# Varying an antibody against a DUF4352 domain-containing protein

The starting design was an antibody Fv modelled against a bacterial DUF4352 domain-containing protein. It sat on a patch of strands and loops, with the heavy chain (VH) supplying most of the contacts and the light chain (VL) the rest. All structures and outcomes here come from prediction, and none from measurement.

Target: MAGLLTLAAAFTISGCATGYTPKNAPPSFACVAEANLEKIVCPEAELTEFSCSFKRYEGVDTLHFKVGLKNKSNKDQRYRVHIFLDNGKAVGGLIPDLIKKGLVKPGQTATFVYPVMDMPMQPKSVILRVSALTD

Starting design: VH: QVQLVQSGAEVKKPGASVKVSCKASGYTSTSYHDNWVRQAPGQGLEWMGDIGSLFGTTYYDKKFQGRVTMTRDTSISTAYMELSRLRSDDTAVYYCARPEYDRGTKRYKSVWGQGTTVTVSS VL: DIQMTQSPSFLSASVGDRVTITCRASQGISNNLAWYQQKPEKAPKRLIYAASNLQSGVPSRFSGSGSGTEFTLTISSLQPEDFATYYCQQLYDSGRTFGQGTKLEIK

The two are predicted to dock like this:
Amino acid sequence: MAGLLTLAAAFTISGCATGYTPKNAPPSFACVAEANLEKIVCPEAELTEFSCSFKRYEGVDTLHFKVGLKNKSNKDQRYRVHIFLDNGKAVGGLIPDLIKKGLVKPGQTATFVYPVMDMPMQPKSVILRVSALTD
Amino acid sequence: QVQLVQSGAEVKKPGASVKVSCKASGYTSTSYHDNWVRQAPGQGLEWMGDIGSLFGTTYYDKKFQGRVTMTRDTSISTAYMELSRLRSDDTAVYYCARPEYDRGTKRYKSVWGQGTTVTVSS
Amino acid sequence: DIQMTQSPSFLSASVGDRVTITCRASQGISNNLAWYQQKPEKAPKRLIYAASNLQSGVPSRFSGSGSGTEFTLTISSLQPEDFATYYCQQLYDSGRTFGQGTKLEIK
Repeated sequence: MAGLLTLAAAFTISGCATGYTPKNAPPSFACVAEANLEKIVCPEAELTEFSCSFKRYEGVDTLHFKVGLKNKSNKDQRYRVHIFLDNGKAVGGLIPDLIKKGLVKPGQTATFVYPVMDMPMQPKSVILRVSALTD
Repeated sequence: QVQLVQSGAEVKKPGASVKVSCKASGYTSTSYHDNWVRQAPGQGLEWMGDIGSLFGTTYYDKKFQGRVTMTRDTSISTAYMELSRLRSDDTAVYYCARPEYDRGTKRYKSVWGQGTTVTVSS
Repeated sequence: DIQMTQSPSFLSASVGDRVTITCRASQGISNNLAWYQQKPEKAPKRLIYAASNLQSGVPSRFSGSGSGTEFTLTISSLQPEDFATYYCQQLYDSGRTFGQGTKLEIK
């Protein structure tokens, strides 16, 4: 039974386990079951990576989203990423970040990792939104 | 705002055990890690390990594995560190410390207890 | 384990001096480094988090820089209350290791 955090048997039944915590998660895992992931990705991008890990952040076990994007357009691109979780938390940013020079060139891939503060467990559902900036 | 208050000073014989408590008061997130750090007289800070509140996950520094046990009782907001088979070089001040999430600043901040002096002498 | 090495171990300086303390990690830790000040018989106080960010309430004469394996703490104009021992700590992995400390004393 996916989604029942206290039942170890539910984890062994699902090929894409849910309810991961720092104690039991593999180093990289699917952020949510595919049925619980809504993707809103602009036509200028191809989503090449959307995975999760628990890593320490400021000494605390913390969920991190890894997002990879490939530029499918014929222009240099900068993307805006928003990730909305079922518990009302939201994270995101720019790919590339504004402090980086350059943009994602046609056919190239870029990645970024977003920690979610005070999030020591896998979310139940996620909305991933990717949009291209006019530049 | 979290404050960490530790149990009082202890004097122990070699071979004994000591259990130091660290009680949190004030606002606390549901997920936090209580760290234990010690400092021998005239020496630097030495990280011993931590325990996560929600799942009880522990990580002990290699130097203390086999002698240290960290526990917590979330119902009274208290963490414990027990060190066994004490030696004279375990004489130190023992601190608990917590990265505490501040919702206002959206950053973790470092909160430390006042320290507990443990003296091990024959 | 990630080892943290500070230099110098001991520093003598006068009020008004600019001082710099360095910390080297045995492997890359990105910006996962904190700086602490400790006065005798007191718990350490965090000054800098994430290598370069000033903790709330810490005077602006303190600054941190670096990433990867090399980090510095700078005090731009030393004040009487700054004489203390300073520690770096890596926060990159589970074993959150401290440097050995730098004792800053009045010349």

Numbering is sequential along each chain. VH D50 formed a salt bridge with target R56, and VL R46 formed another with target E58. VH H33 rested against target V60 and D61, while VH Y101 and Y108, both in CDR-H3, met the surface around target M117 and D118.

## 1. VH Y101->Q

With VH Y101->Q, predicted affinity fell. The tyrosine had lain against target M117 and D118, and the glutamine candidate could not be placed reliably. A broad aromatic ring probably suits the methionine better than a flexible, polar amide does.

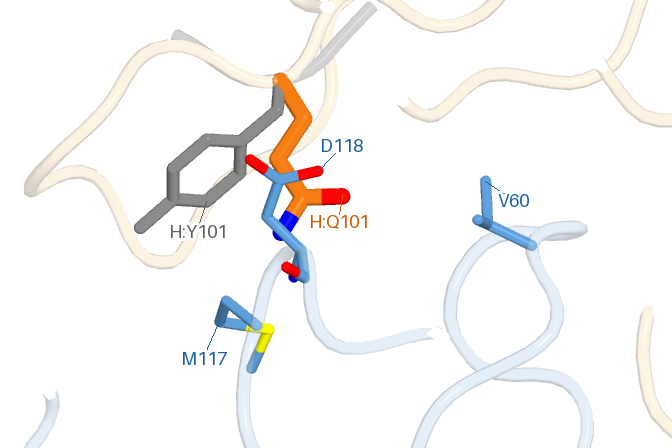
VH Y101->Q overlaid on the parent pose near target V60, M117 and D118, with the old side chain gray, the new one orange and target residues blue. Throughout, dashed lines are the polar contacts of just the one model drawn; the text goes by what most predictions agree on, which may be fewer bonds.

## 2. VH T57->Q and VH Y108->I

Pairing VH T57->Q with VH Y108->I made the design less likely to bind, by the model. VH T57, in CDR-H2, had only grazed target K23. VH Y108 had contacted target E58, V60 and M117 and hydrogen-bonded to the D118 backbone. The tyrosine looks like the greater loss, but this candidate had no dependable pose and did not separate the two mutations.

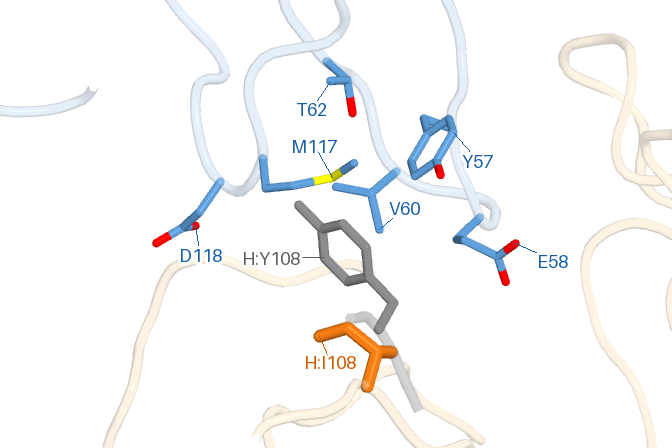
VH Y108->I overlaid on the parent pose, among target Y57, E58, V60, M117 and D118.

## 3. VH T57->Y and VL Y49->F

This candidate combined VH T57->Y with VL Y49->F, and predicted affinity dropped. The first put a bulky ring where threonine had brushed target K23. The second removed the hydroxyl from a framework tyrosine lying against target E58. Either crowding or lost polarity could be responsible, as the new contacts were uncertain.

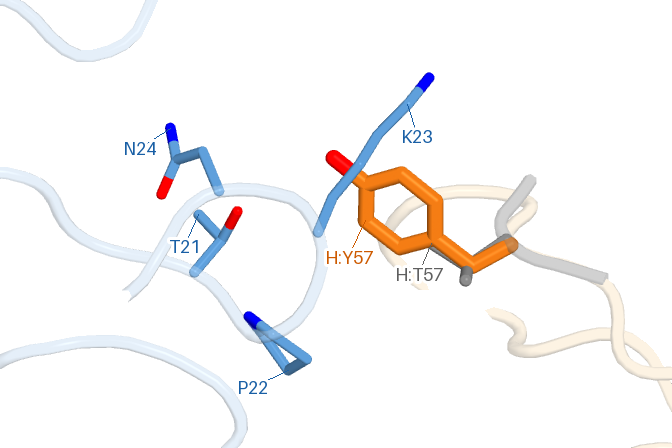
VH T57->Y on the parent pose, beside target T21, P22, K23 and N24.

## 4. VH L54->I

VH L54->I, in CDR-H2, lowered predicted affinity. The leucine had made only glancing contact with target P120 and M121, yet moving its branch point left no trustworthy pose. The contacts do not explain this result.

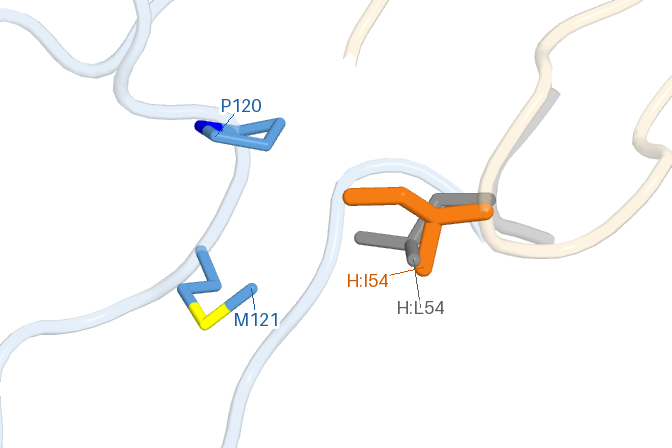
VH L54->I on the parent pose, near target P120 and M121.

## 5. VH D50->N

The model judged VH D50->N less likely to bind. This CDR-H2 aspartate had paired with target R56, and asparagine keeps its shape while dropping its charge. The candidate's placement was unclear, but the comparison suggests that the charge mattered.

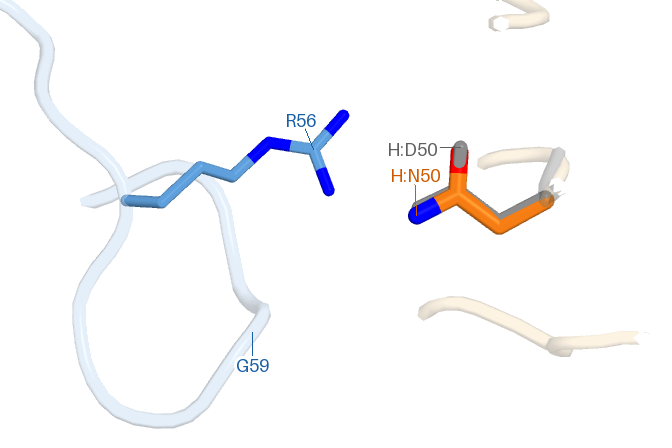
VH D50->N overlaid on the parent pose, with target R56 and G59.

## 6. VH S31->N and VL N32->D

With VH S31->N and VL N32->D together, predicted affinity rose. In CDR-H1, the asparagine lay against target P120 as the serine had. In CDR-L1, a position without a steady contact now lightly touched target K55, whose positive charge may favor aspartate. VH H33 also gained packing and a hydrogen bond with target R56. Neither mutation can be credited alone, and both entered the parent sequence.

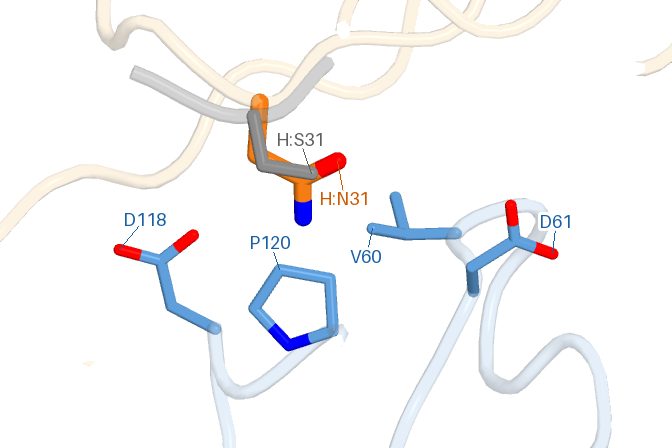
VH S31->N with target V60, D61, D118 and P120.

## 7. VH H33->K

Predicted affinity fell sharply with VH H33->K. The CDR-H1 histidine had nestled among target R56, V60 and D61, hydrogen-bonding to both charged residues. Lysine gave no reliable pose. It probably could not reproduce the ring's geometry, and its charge may have been unwelcome beside target R56.

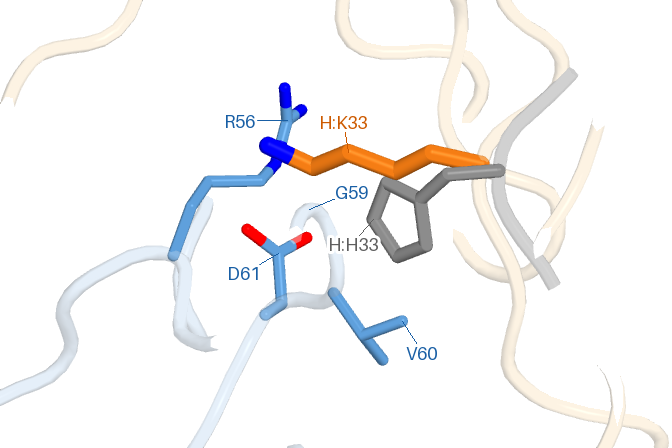
VH H33->K on the parent pose, among target R56, G59, V60 and D61.

## 8. VH H33->G and VH Y59->Q

A candidate carrying VH H33->G and VH Y59->Q was far less likely to bind, by the model. Glycine removed the side chain that had bonded to target R56 and D61, while glutamine replaced a CDR-H2 ring that skimmed target R56. The resulting arrangement was uncertain, and either loss, or both, could have been to blame.

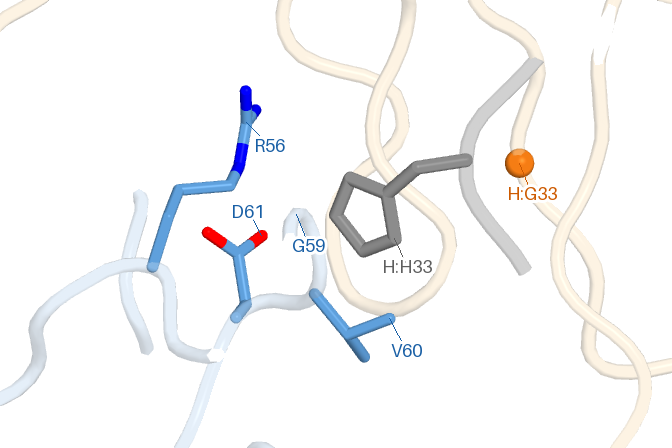
VH H33->G overlaid on the parent pose, near target R56, G59, V60 and D61.

## 9. VH D50->L

VH D50->L brought a steep fall in predicted affinity. Leucine cannot form the salt bridge to target R56, and the model found no convincing fit. With both a polar and a nonpolar replacement faring worse, this position appeared to need its negative charge.

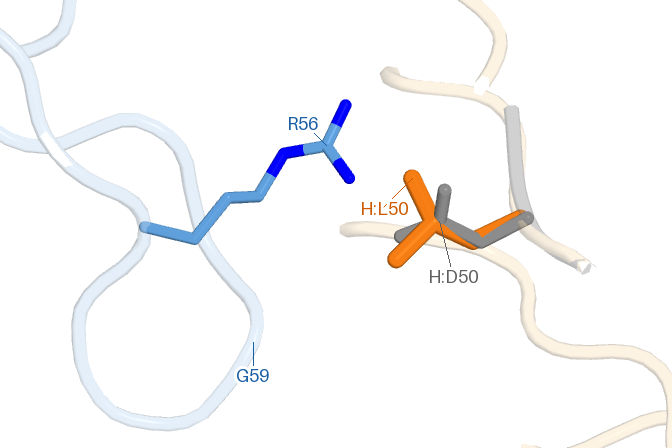
VH D50->L on the parent pose, beside target R56 and G59.

## 10. VH Y108->I

On its own, VH Y108->I left the design much less likely to bind in the model. The tyrosine had spanned target E58, V60 and M117 and reached the D118 backbone. Isoleucine, shorter and unable to hydrogen-bond through its side chain, gave no settled pose. This supports the suspicion raised by candidate 2, although the parent sequence differed.

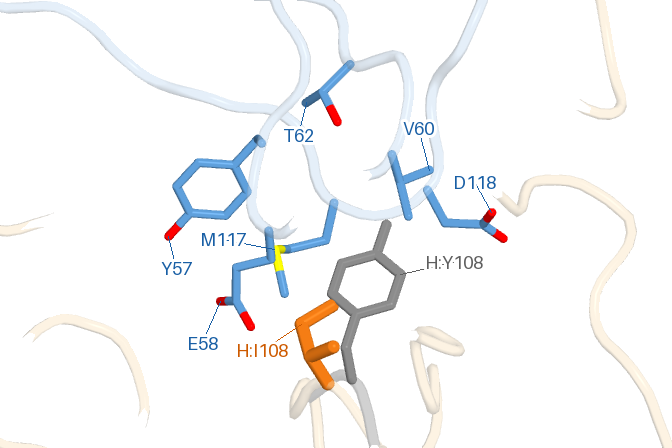
VH Y108->I on the parent pose, with target Y57, E58, V60, M117 and D118.

## 11. VH E100->Y

VH E100->Y raised predicted affinity. The CDR-H3 glutamate had lacked a steady partner, and the tyrosine only brushed target V60, but neighboring contacts changed. VH R103 gained packing and a salt bridge with target D118, and VH Y108 met target Y57. In exchange, VH P99 lost its packing against target V60, and VH Y108 its backbone hydrogen bond.

The benefit may have come from adjusting the loop, or from removing a negative charge near an acidic surface. The mutation joined the parent sequence.

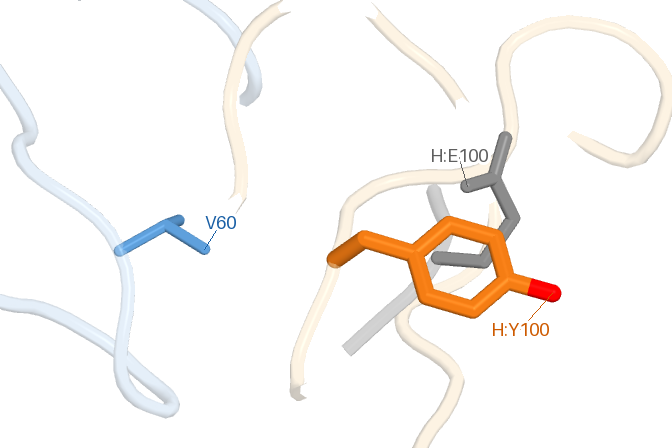
VH E100->Y beside target V60.

## 12. VH Y108->P and VL A50->N

When VH Y108->P was combined with VL A50->N, predicted affinity fell a long way. The tyrosine had covered target Y57, E58, V60 and M117, and VL A50 in CDR-L2 had made a backbone hydrogen bond to target E58. No clear pose emerged. Proline removes the ring and constrains the loop, a plausible cause, though the VL mutation may have contributed.

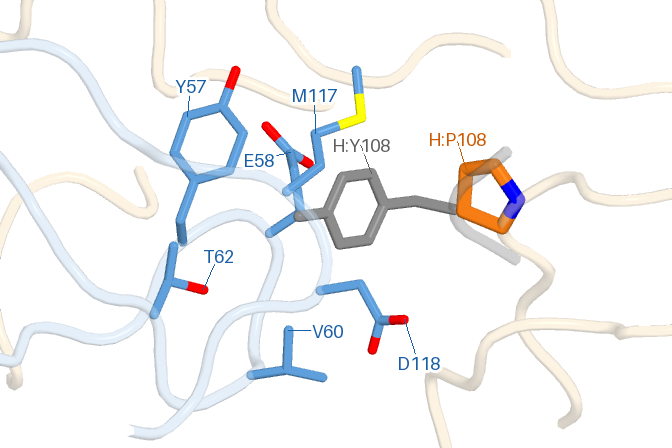
VH Y108->P overlaid on the parent pose, among target Y57, E58, V60, M117 and D118.

## 13. VH H33->G and VL R96->Y

Together, VH H33->G and VL R96->Y made the design more likely to bind, by the model. Glycine gave up the histidine's hydrogen bonds to target R56, D61 and the G59 backbone, keeping only faint contact with target G59 and V60. In CDR-L3, an arginine pressed against the likewise positive target R56 became a tyrosine that just touched it.

Relief of that repulsion may have outweighed the lost bonds. Candidate 8 had the same glycine with a different partner mutation and parent sequence, so its value alone remains unknown. Both mutations were carried forward.

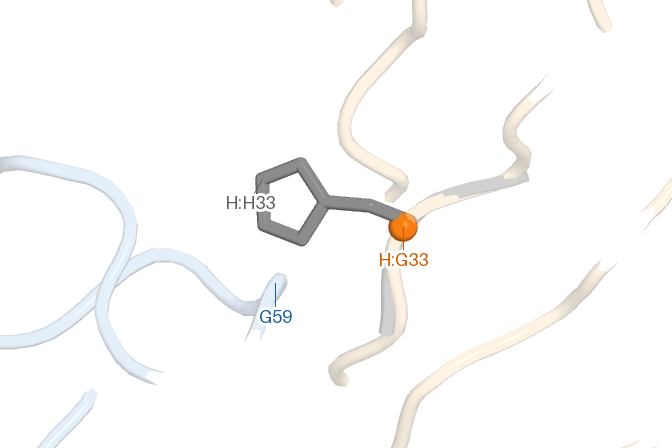
VH H33->G near target G59, with the old binder laid onto the new pose.

## 14. VH Y101->N

After VH Y101->N, predicted affinity dropped heavily. The ring had still been resting on target M117 and D118, and the asparagine's contacts could not be assigned with confidence. As in candidate 1, an amide seemed a poor substitute for an aromatic surface.

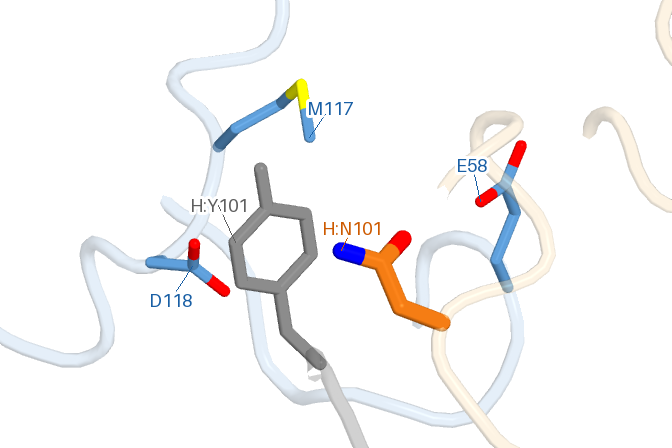
VH Y101->N with target E58, M117 and D118.

## 15. VH P99->S

Predicted affinity rose with VH P99->S. Serine lay against target G59 just as proline had, but the pose shifted, bringing VH L54 against target D61 and VH Y59 against target P22. Freeing the backbone at the base of CDR-H3 may have let the antibody settle differently. The mutation was kept.

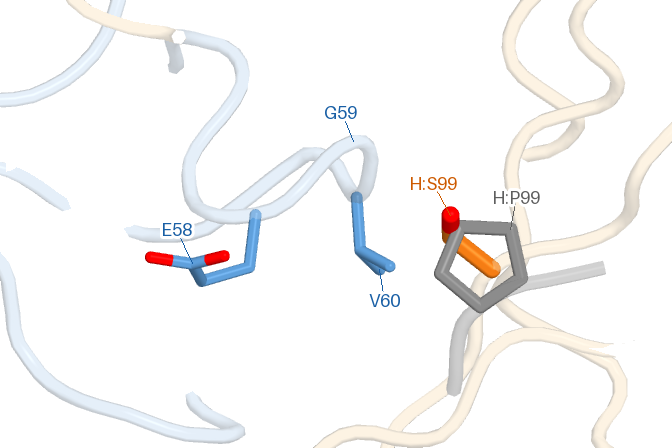
VH P99->S near target E58, G59 and V60.

## What this target wants from a binder

Candidate 15 was the best overall, with a confidently modelled interface and predicted affinity far above the start. It carried VH S31->N, H33->G, P99->S and E100->Y, plus VL N32->D and R96->Y.

Final design: VH: QVQLVQSGAEVKKPGASVKVSCKASGYTSTNYGDNWVRQAPGQGLEWMGDIGSLFGTTYYDKKFQGRVTMTRDTSISTAYMELSRLRSDDTAVYYCARSYYDRGTKRYKSVWGQGTTVTVSS VL: DIQMTQSPSFLSASVGDRVTITCRASQGISNDLAWYQQKPEKAPKRLIYAASNLQSGVPSRFSGSGSGTEFTLTISSLQPEDFATYYCQQLYDSGYTFGQGTKLEIK

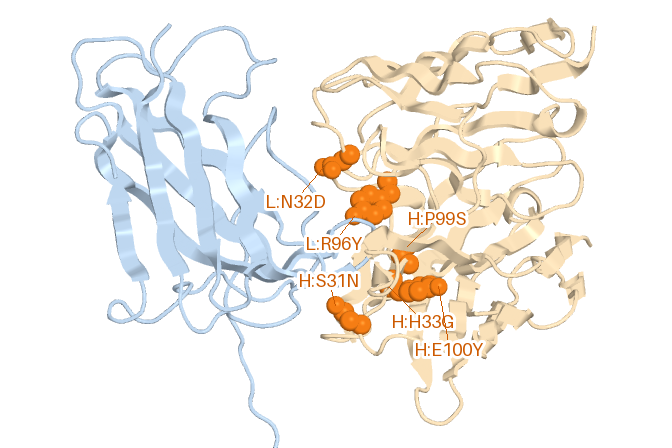
The whole final complex, with the target pale blue, the binder pale orange and side chains that differ from the start as orange spheres.

The predictions favor an acidic side chain at VH 50, facing target R56, and tyrosines at VH 101 and 108, which together cover target Y57, E58, V60, M117 and D118. Every candidate that replaced one of these fared worse. The final model also paired VH R103 with target D118 and VL R46 with target E58, and set VH F55 against target F54 and D61, though these binder positions were never varied.

Around that core, the predictions favor serine at VH 99 and tyrosine at VH 100, apparently through effects on other contacts, and they preferred leucine to isoleucine at VH 54. VH N31 with VL D32, and VH G33 with VL Y96, are supported only as pairs. VL D32 also ended up near the like-charged target E58, so it may not be ideal.

The model argues against neutralizing VH D50, trading VH Y101 or Y108 for smaller side chains and, more tentatively, placing positive charge beside target R56.